User: How does this starting nanobody sit on its target, a polyhydroxyalkanoic acid system protein from Cellvibrionaceae?

Nanobody: QVQLVESGGGLVQAGGSLRLSCAASGFLVAFARMAWYRQAPGKEREWVAAISGIFGITKYADSVKGRFTISRDNAKNTVYLQMNSLKPEDTAVYYCYVDVDGDYWGQGTQVTVSA

Target: MKEVRVRRQHQLGQQACLEIADKITDGLINRIGGSKSVDGNTIHYKHISGSKGELVATDSALEINVKLGLLVRSLGKTIEQEINEACDKHLG

Predicted complex (target, then binder):
């Protein structure tokens, strides 16, 4: 699995969604490292494993796309499940 | 090739402590969902504790809550189980587990708790 794609609908609006995406990304950095940059309603995440994430906050959805580095591609199903669980927790 | 190697088991008196280690290769522990299971003689293998990969969320079986702690060192690619306040009923072979596009188990490490 080279990519994980998750789209979650919500009724929170873009600003609240962006704040949630930022919180999720900070939690990830705290647990496994990496860095982020914020560009408008998009958060970019990079990890030393070569994995890269993009979280796009819109008025009605959070869109997450992760390109998995070579050493983590076998974990794609697990990563997808964990992303969905984080979305369940934060977006309800 | 995925490989899990447990260590740290042994004989300990009730009330004592042990720390189990699970050294992993072939995948990054930081991204994996990993767990400890145990199997006492004549019983089925039972789940003990788990750590969620990228968010590091921990969960425990009711029988070990407050006594056991699962943790990891991502730099060493290793998962730990700190076992405190050990009881004779904790006696078992402890197995490290990961789902990395299939089920993988370590060889197990024996923990024996004497009264």
């Amino acid at each position: 699995m080279k990519e994980v794609r998750v789209r979650r609908q919500h009724q929170l609006g873009q600003q609240a969604c962006l704040e949630i995406a930022d919180k999720i990304t900070d939690g990830l950095i705290n647990r496994i490292g990496g860095s982020k940059s914020v560009d408008g309603n998009t958060i970019h995440y990079k990890h030393i494993s070569g994995s890269k994430g993009e979280l796009v906050a819109t008025d009605s959805a959070l869109e997450i796309n992760v390109k998995l580095g070579l050493l983590v591609r076998s974990l794609g199903k697990t990563i997808e499940q964990e992303i969905n669980e984080a979305c369940d927790k934060h977006l309800g | 090739q995925v490989q899990l190697v447990e260590s740290g088991g042994g004989l300990v008196q009730a009330g004592g402590s042990l720390r189990l280690s699970c050294a992993a290769s072939g995948f990054l522990v930081a991204f994996a969902r990993m767990a400890w299971y145990r199997q006492a003689p004549g019983k089925e293998r039972e789940w003990v504790a788990a750590i969620s990969g990228i968010f590091g969320i921990t969960k425990y079986a009711d029988s070990v809550k407050g006594r056991f702690t699962i943790s990891r060192d991502n730099a060493k690619n290793t998962v730990y189980l700190q076992m405190n306040s050990l009881k004779p009923e904790d006696t078992a072979v402890y197995y490290c587990y990961v789902d990395v596009d299939g089920d993988y188990w370590g060889q197990g490490t024996q923990v024996t708790v004497s009264a």

Expert: It has no reliably predicted position. All structures and outcomes here are computed rather than measured. Residues are numbered sequentially along each chain, without an antibody numbering scheme.

User: Is the V100T mutant going to bind the target worse?

Expert: No, it is predicted to bind better and becomes the running best. The binder now has a defined pose, with Thr100 in CDR3 against target Leu75. Threonine keeps valine's branched shape but adds a hydroxyl, which may suit a partly exposed site.

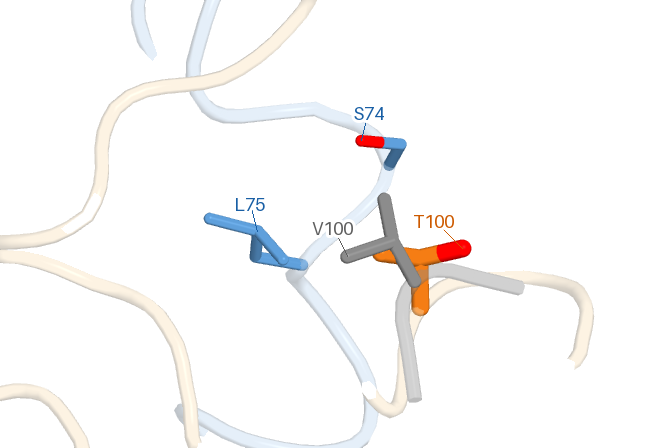
V100T beside target Ser74 and Leu75, with the old side chain gray, the new one orange and target residues blue. Each close-up shows one of several predicted models, with close polar atoms joined by dashes; the text goes by what most predictions agree on, which may be fewer bonds.

User: Give a verdict on F31R: tighter, looser, or same binding?

Expert: Much looser, as modelled. Phe31 in CDR1 nestles among target Ile32, His47, Ser49, Val72 and Ile79, whereas the mutant has no dependable pose. This largely nonpolar pocket probably cannot accommodate a charge.

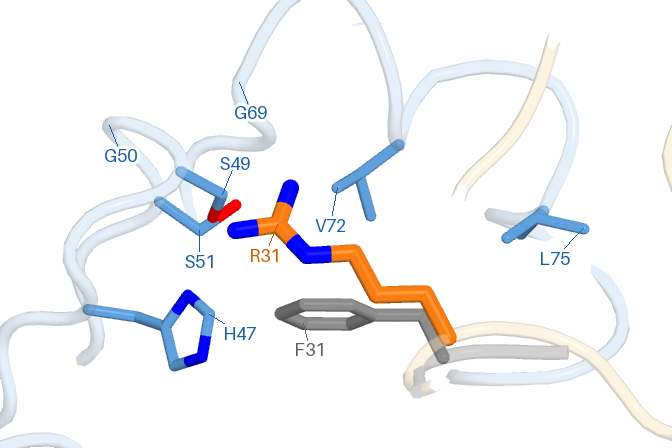
F31R overlaid on the earlier pose, near target His47, Ser49 and Val72.

User: True or false: A30S, F55W and D101V together weaken binding.

Expert: True, predicted binding is far weaker. Beforehand, binder Ala30 touches target Ile32, binder Phe55 meets target Ile24, Leu28, Glu82 and Ala86, and binder Asp101 makes a backbone hydrogen bond with target Ser74. The mutant's placement is uncertain, and no single substitution can be blamed.

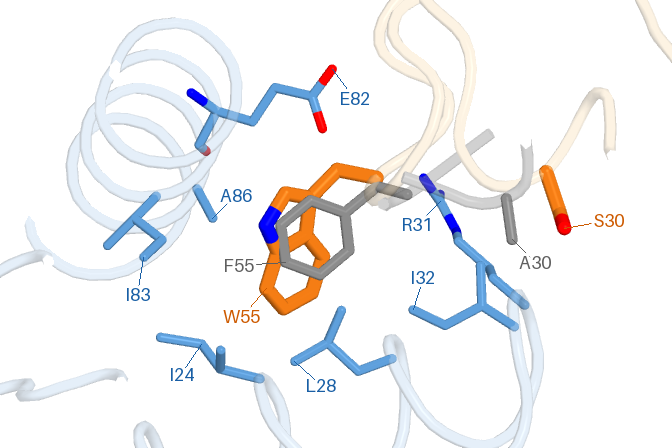
F55W and A30S near target Ile24, Leu28, Ile32 and Glu82.

User: Is the F31S, I54R, T100L mutant going to bind worse?

Expert: Yes, far worse in the prediction, with no clear pose. Binder Phe31 and Ile54 both lie against target Ile32 and Ile79 in the running best, and binder Thr100 against target Leu75. Polar replacements at 31 and 54 plausibly spoil that hydrophobic cluster, though the three effects cannot be separated.

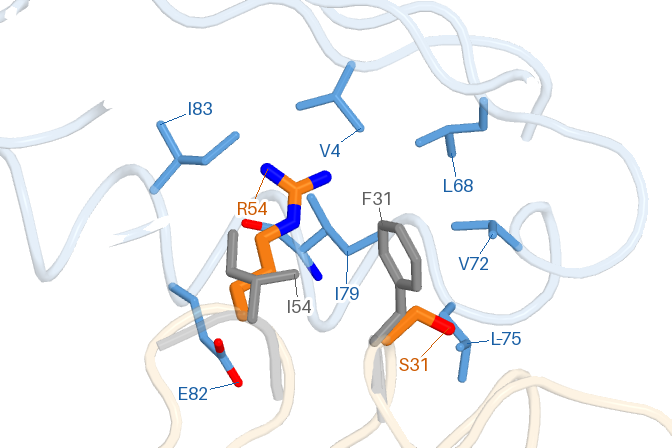
I54R and F31S overlaid on the earlier pose, near target Val72, Ile79 and Glu82.

User: Does S52G give tighter, looser, or the same binding?

Expert: Tighter, by prediction, so it joins V100T in the running best. Either residue at this CDR2 position only grazes target Glu82, but binder Arg33 now rests against that glutamate. Removing the side chain may make room for the oppositely charged pair.

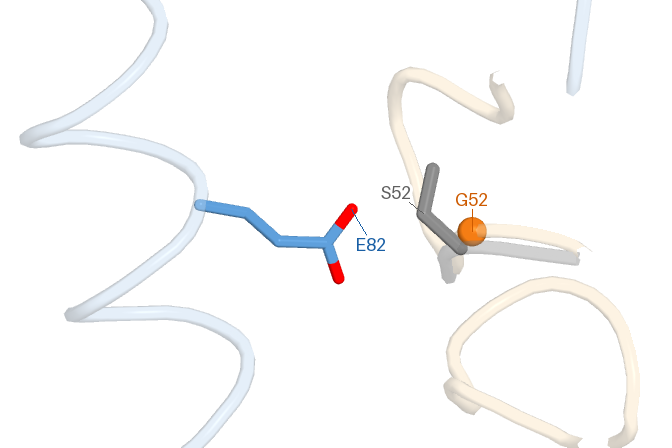
S52G beside target Glu82.

User: True or false: G52N makes a weaker binder.

Expert: True, it is expected to be far weaker. Binder Asn52 still hardly reaches target Glu82, but binder Leu28 loses its backbone hydrogen bond to target Leu71, and binder Asp99 leaves target Thr78. The added bulk may shift the loops.

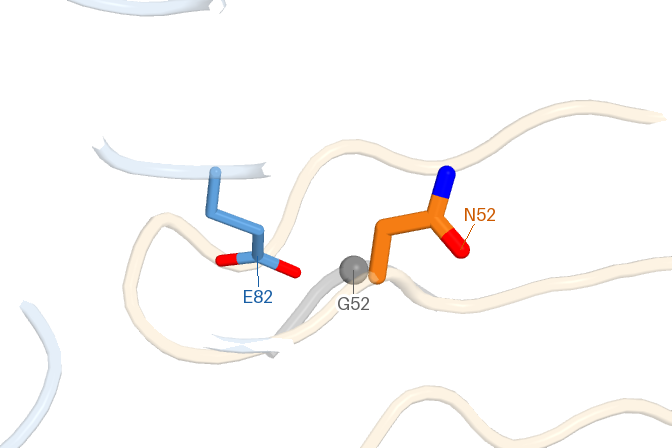
G52N beside target Glu82.

User: Will L28P, F31L and T100N together bind worse?

Expert: Yes, far worse, as computed. Binder Pro28, lacking a backbone NH, loses leucine's hydrogen bond to target Leu71 and its packing. Binder Leu31 keeps only target Ile32 from phenylalanine's pocket. Binder Asn100 gains a hydrogen bond to target Ser74, apparently too little to offset the combined losses.

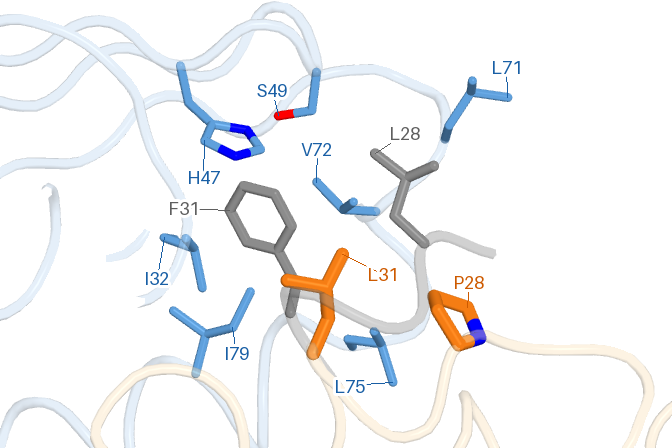
F31L and L28P near target Ile32, His47, Leu71 and Val72.

User: What is the verdict on I54T?

Expert: Much looser predicted binding. Thr54 in CDR2 adds a hydrogen bond to target Glu82 but gives up isoleucine's packing against target Ile79 and Glu82. Neighbouring binder Phe55 also leaves target Leu28. Nonpolar bulk seems worth more here than another polar bond.

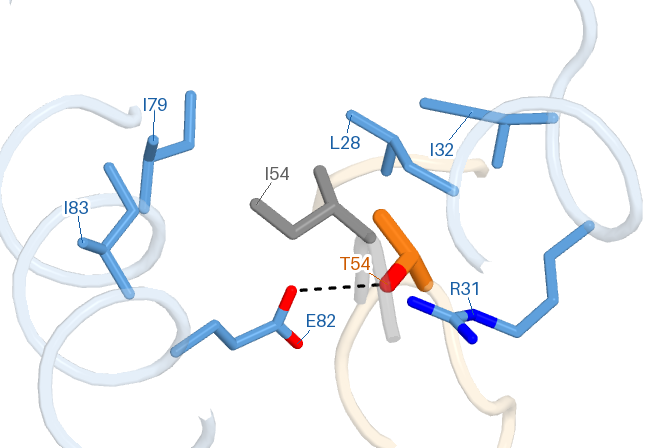
I54T among target Leu28, Ile32, Ile79 and Glu82.

User: True or false: I54F weakens binding.

Expert: True, it is modelled as weaker. Binder Phe54 retains target Leu28, Ile79 and Glu82 but loses Ile32, while binder Phe55 sheds some packing. Shape evidently matters too: a flat ring may fit less well than a branched chain.

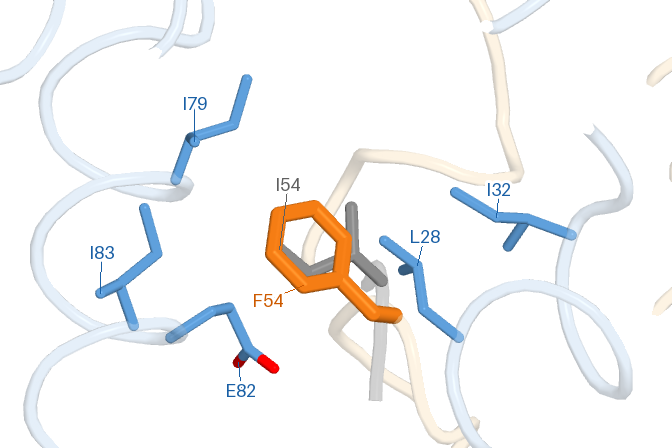
I54F among target Leu28, Ile32, Ile79 and Glu82.

User: Is D101S going to bind worse?

Expert: Yes, the prediction is worse. Ser101 in CDR3 keeps the backbone hydrogen bond with target Ser74 but loses aspartate's packing there, perhaps because it is shorter.

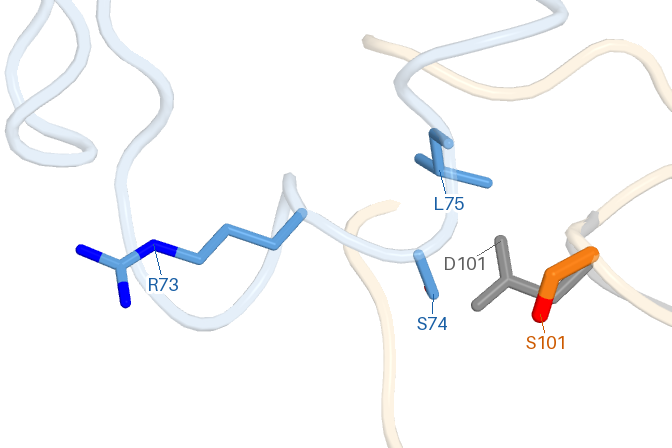
D101S near target Arg73, Ser74 and Leu75.

User: Tighter, looser, or the same for G56R?

Expert: Looser, as predicted. The backbone of Gly56 in CDR2 hydrogen-bonds to target Arg31, whereas binder Arg56 merely leans against it. The lost bond and neighbouring positive charges could both contribute.

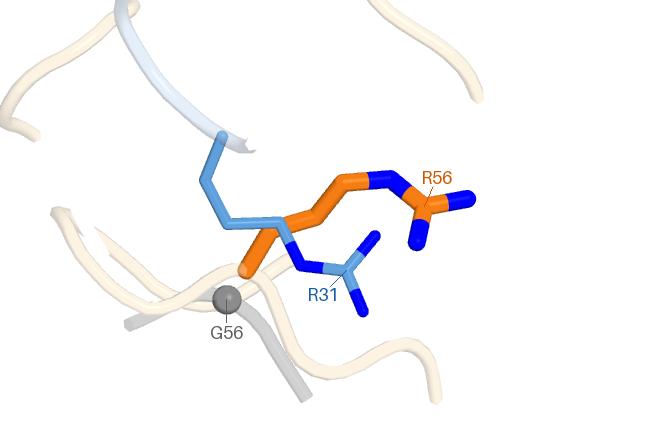
G56R beside target Arg31.

User: True or false: G26R makes a weaker binder.

Expert: False; predicted binding barely shifts, and the running best keeps glycine. Both residues only brush target Leu71, suggesting that this CDR1 position lies at the interface's edge.

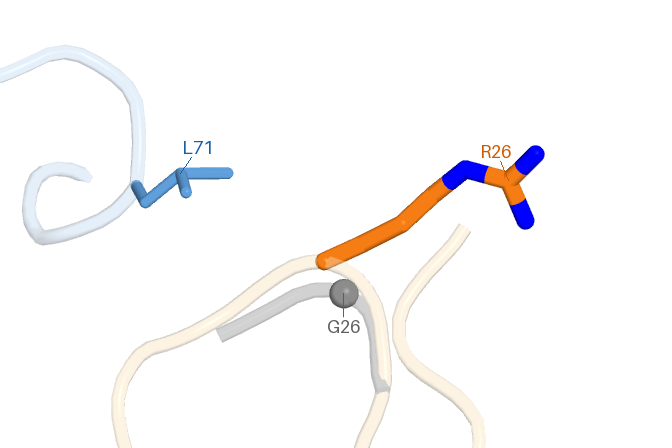
G26R beside target Leu71.

User: Is the F55L, D99N, D101G mutant going to bind worse?

Expert: No, it is predicted to bind better, and all three enter the running best. Binder Leu55 trades target Ile24, Leu28 and Ala86 for Glu85, staying against Glu82. Binder Asn99 leaves target Thr78, and binder Gly101 loses the backbone bond to target Ser74. New hydrogen bonds join binder Ile54 to target Arg31 and binder Thr100 to target Ser74. Removing two negative charges might help near an acidic target helix, but these mixed contacts single out no substitution.

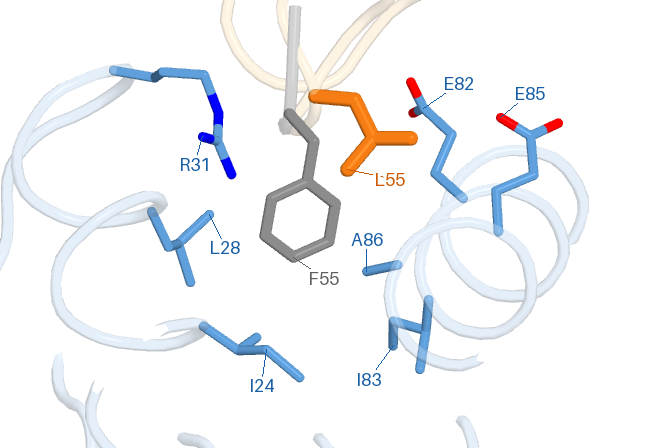
F55L near target Ile24, Arg31, Glu82 and Glu85.

User: Give a verdict on F27R with G52N and G56P.

Expert: Far looser in the model, with no trustworthy placement. Binder Phe27 previously covers target Leu75, while the two glycines scarcely touch the target. Lost hydrophobic contact and a more constrained CDR2 are both possible causes.

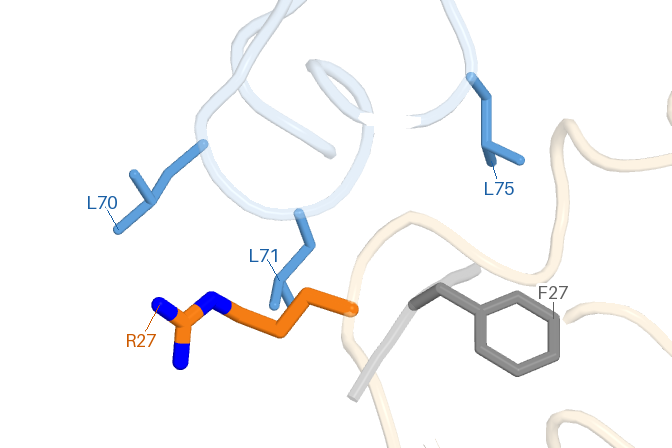
F27R overlaid on the earlier pose, near target Leu70, Leu71 and Leu75.

User: True or false: G52N alone weakens this running best.

Expert: True, its computed binding is far weaker. Binder Asn52 now presses on target Glu82, and binder Arg33 gains a hydrogen bond to target Gln81. These gains do not explain the decline; the loop may need glycine's small size.

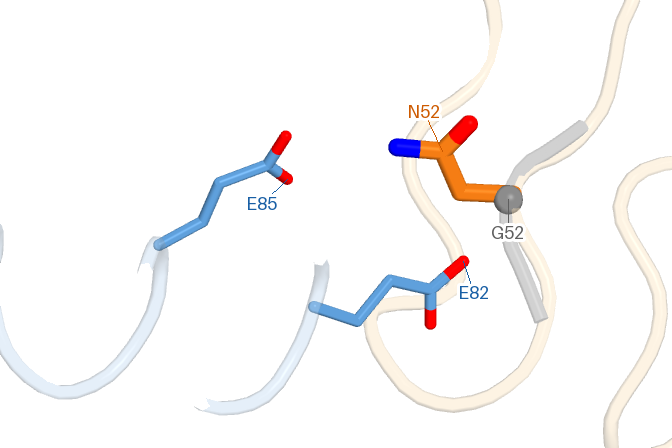
G52N near target Glu82 and Glu85.

User: Is L55I going to bind worse?

Expert: Yes, far worse, by prediction. Binder Ile55 keeps the backbone bond to target Arg31 but loses leucine's packing against target Glu82 and Glu85. Binder Gly53 also loses its bond to target Glu82. Branching next to the backbone may distort this turn.

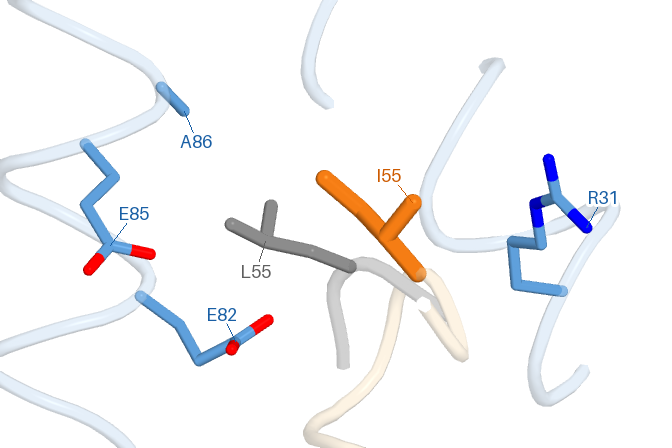
L55I near target Arg31, Glu82 and Glu85.

User: Tighter, looser, or the same for G52N, L55F and G56P together?

Expert: Much looser, as modelled. Binder Phe55 reaches target Ile24, Ile83 and Ala86, and binder Pro56 meets target Arg31, but binder Ile54 loses its backbone bond to that arginine. G52N, harmful alone, is a likely contributor.

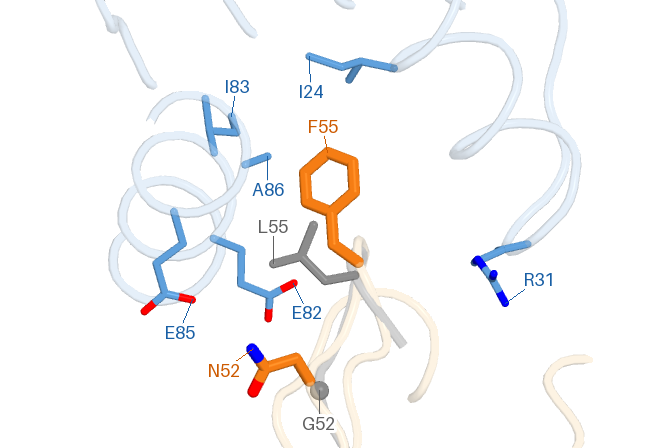
L55F and G52N near target Ile24, Glu82, Ile83 and Ala86.

User: True or false: L55F, G56P and G101D together weaken binding.

Expert: True, predicted binding weakens. Binder Phe55 regains its hydrophobic contacts and binder Asp101 its backbone bond to target Ser74, but binder Ile54 and Thr100 lose their bonds to target Arg31 and Ser74, respectively. Binder Pro56, against target Arg31, may restrict the turn, though its effect is not isolated.

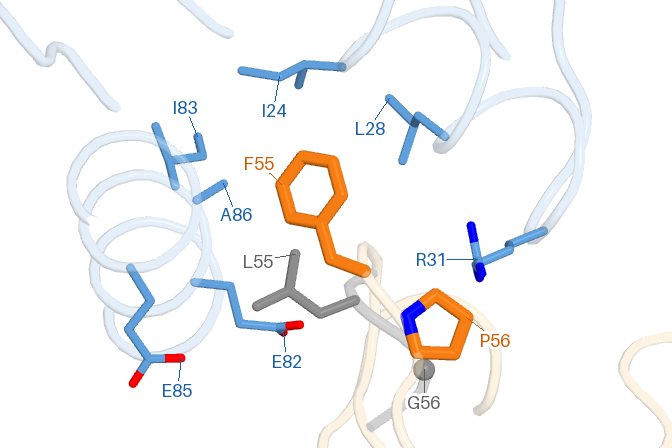
L55F and G56P near target Ile24, Leu28, Arg31 and Glu82.

User: Will the R33E, G53I, L55M mutant bind worse?

Expert: Yes, it is predicted to be far worse and lacks a convincing pose. Binder Arg33, Gly53 and Leu55 all contact target Glu82 beforehand. Glutamate at 33 could repel it and isoleucine at 53 could crowd it, but each substitution's share is unknown.

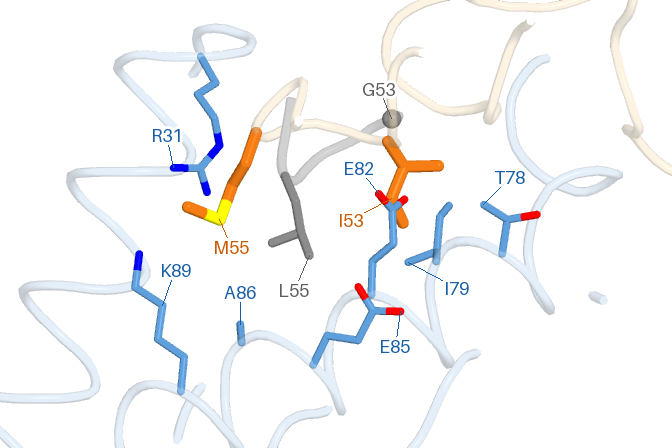
L55M and G53I overlaid on the earlier pose, near target Arg31, Glu82 and Glu85.

User: Which design is best overall?

Expert: The one carrying S52G, F55L, D99N, V100T and D101G. It is predicted to bind far better than the start, with moderate confidence in its interface.

Its sequence: QVQLVESGGGLVQAGGSLRLSCAASGFLVAFARMAWYRQAPGKEREWVAAIGGILGITKYADSVKGRFTISRDNAKNTVYLQMNSLKPEDTAVYYCYVNTGGDYWGQGTQVTVSA

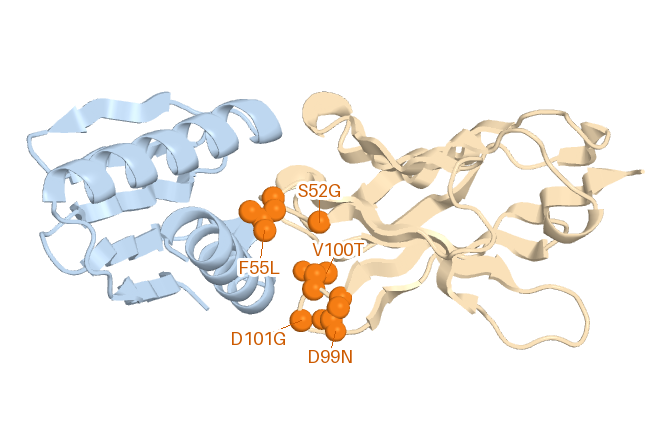
The final complex, with the target pale blue, the binder pale orange and side chains differing from the start as orange spheres.

User: What does this target want from a binder?

Expert: The predictions favor well-fitted hydrophobic contacts bordered by hydrogen bonds. In CDR1, that means aromatic Phe31 among target Ile32, His47, Val72 and Ile79, nonpolar binder Phe27 and Leu28 against target Leu75 and Leu71, and positive binder Arg33 beside target Glu82.

In CDR2, they favor isoleucine at 54 and leucine at 55, flanked by glycines at 52, 53 and 56, with the loop's backbone bonding to target Arg31 and Glu82. In CDR3, small, polar Thr100 suits target Ser74 and Leu75.

They disfavor charge at binder position 31, asparagine at 52, a polar or aromatic residue at 54, isoleucine at 55 and arginine at 56. Extra contacts are best avoided when they come at the expense of the existing packing and backbone bonds.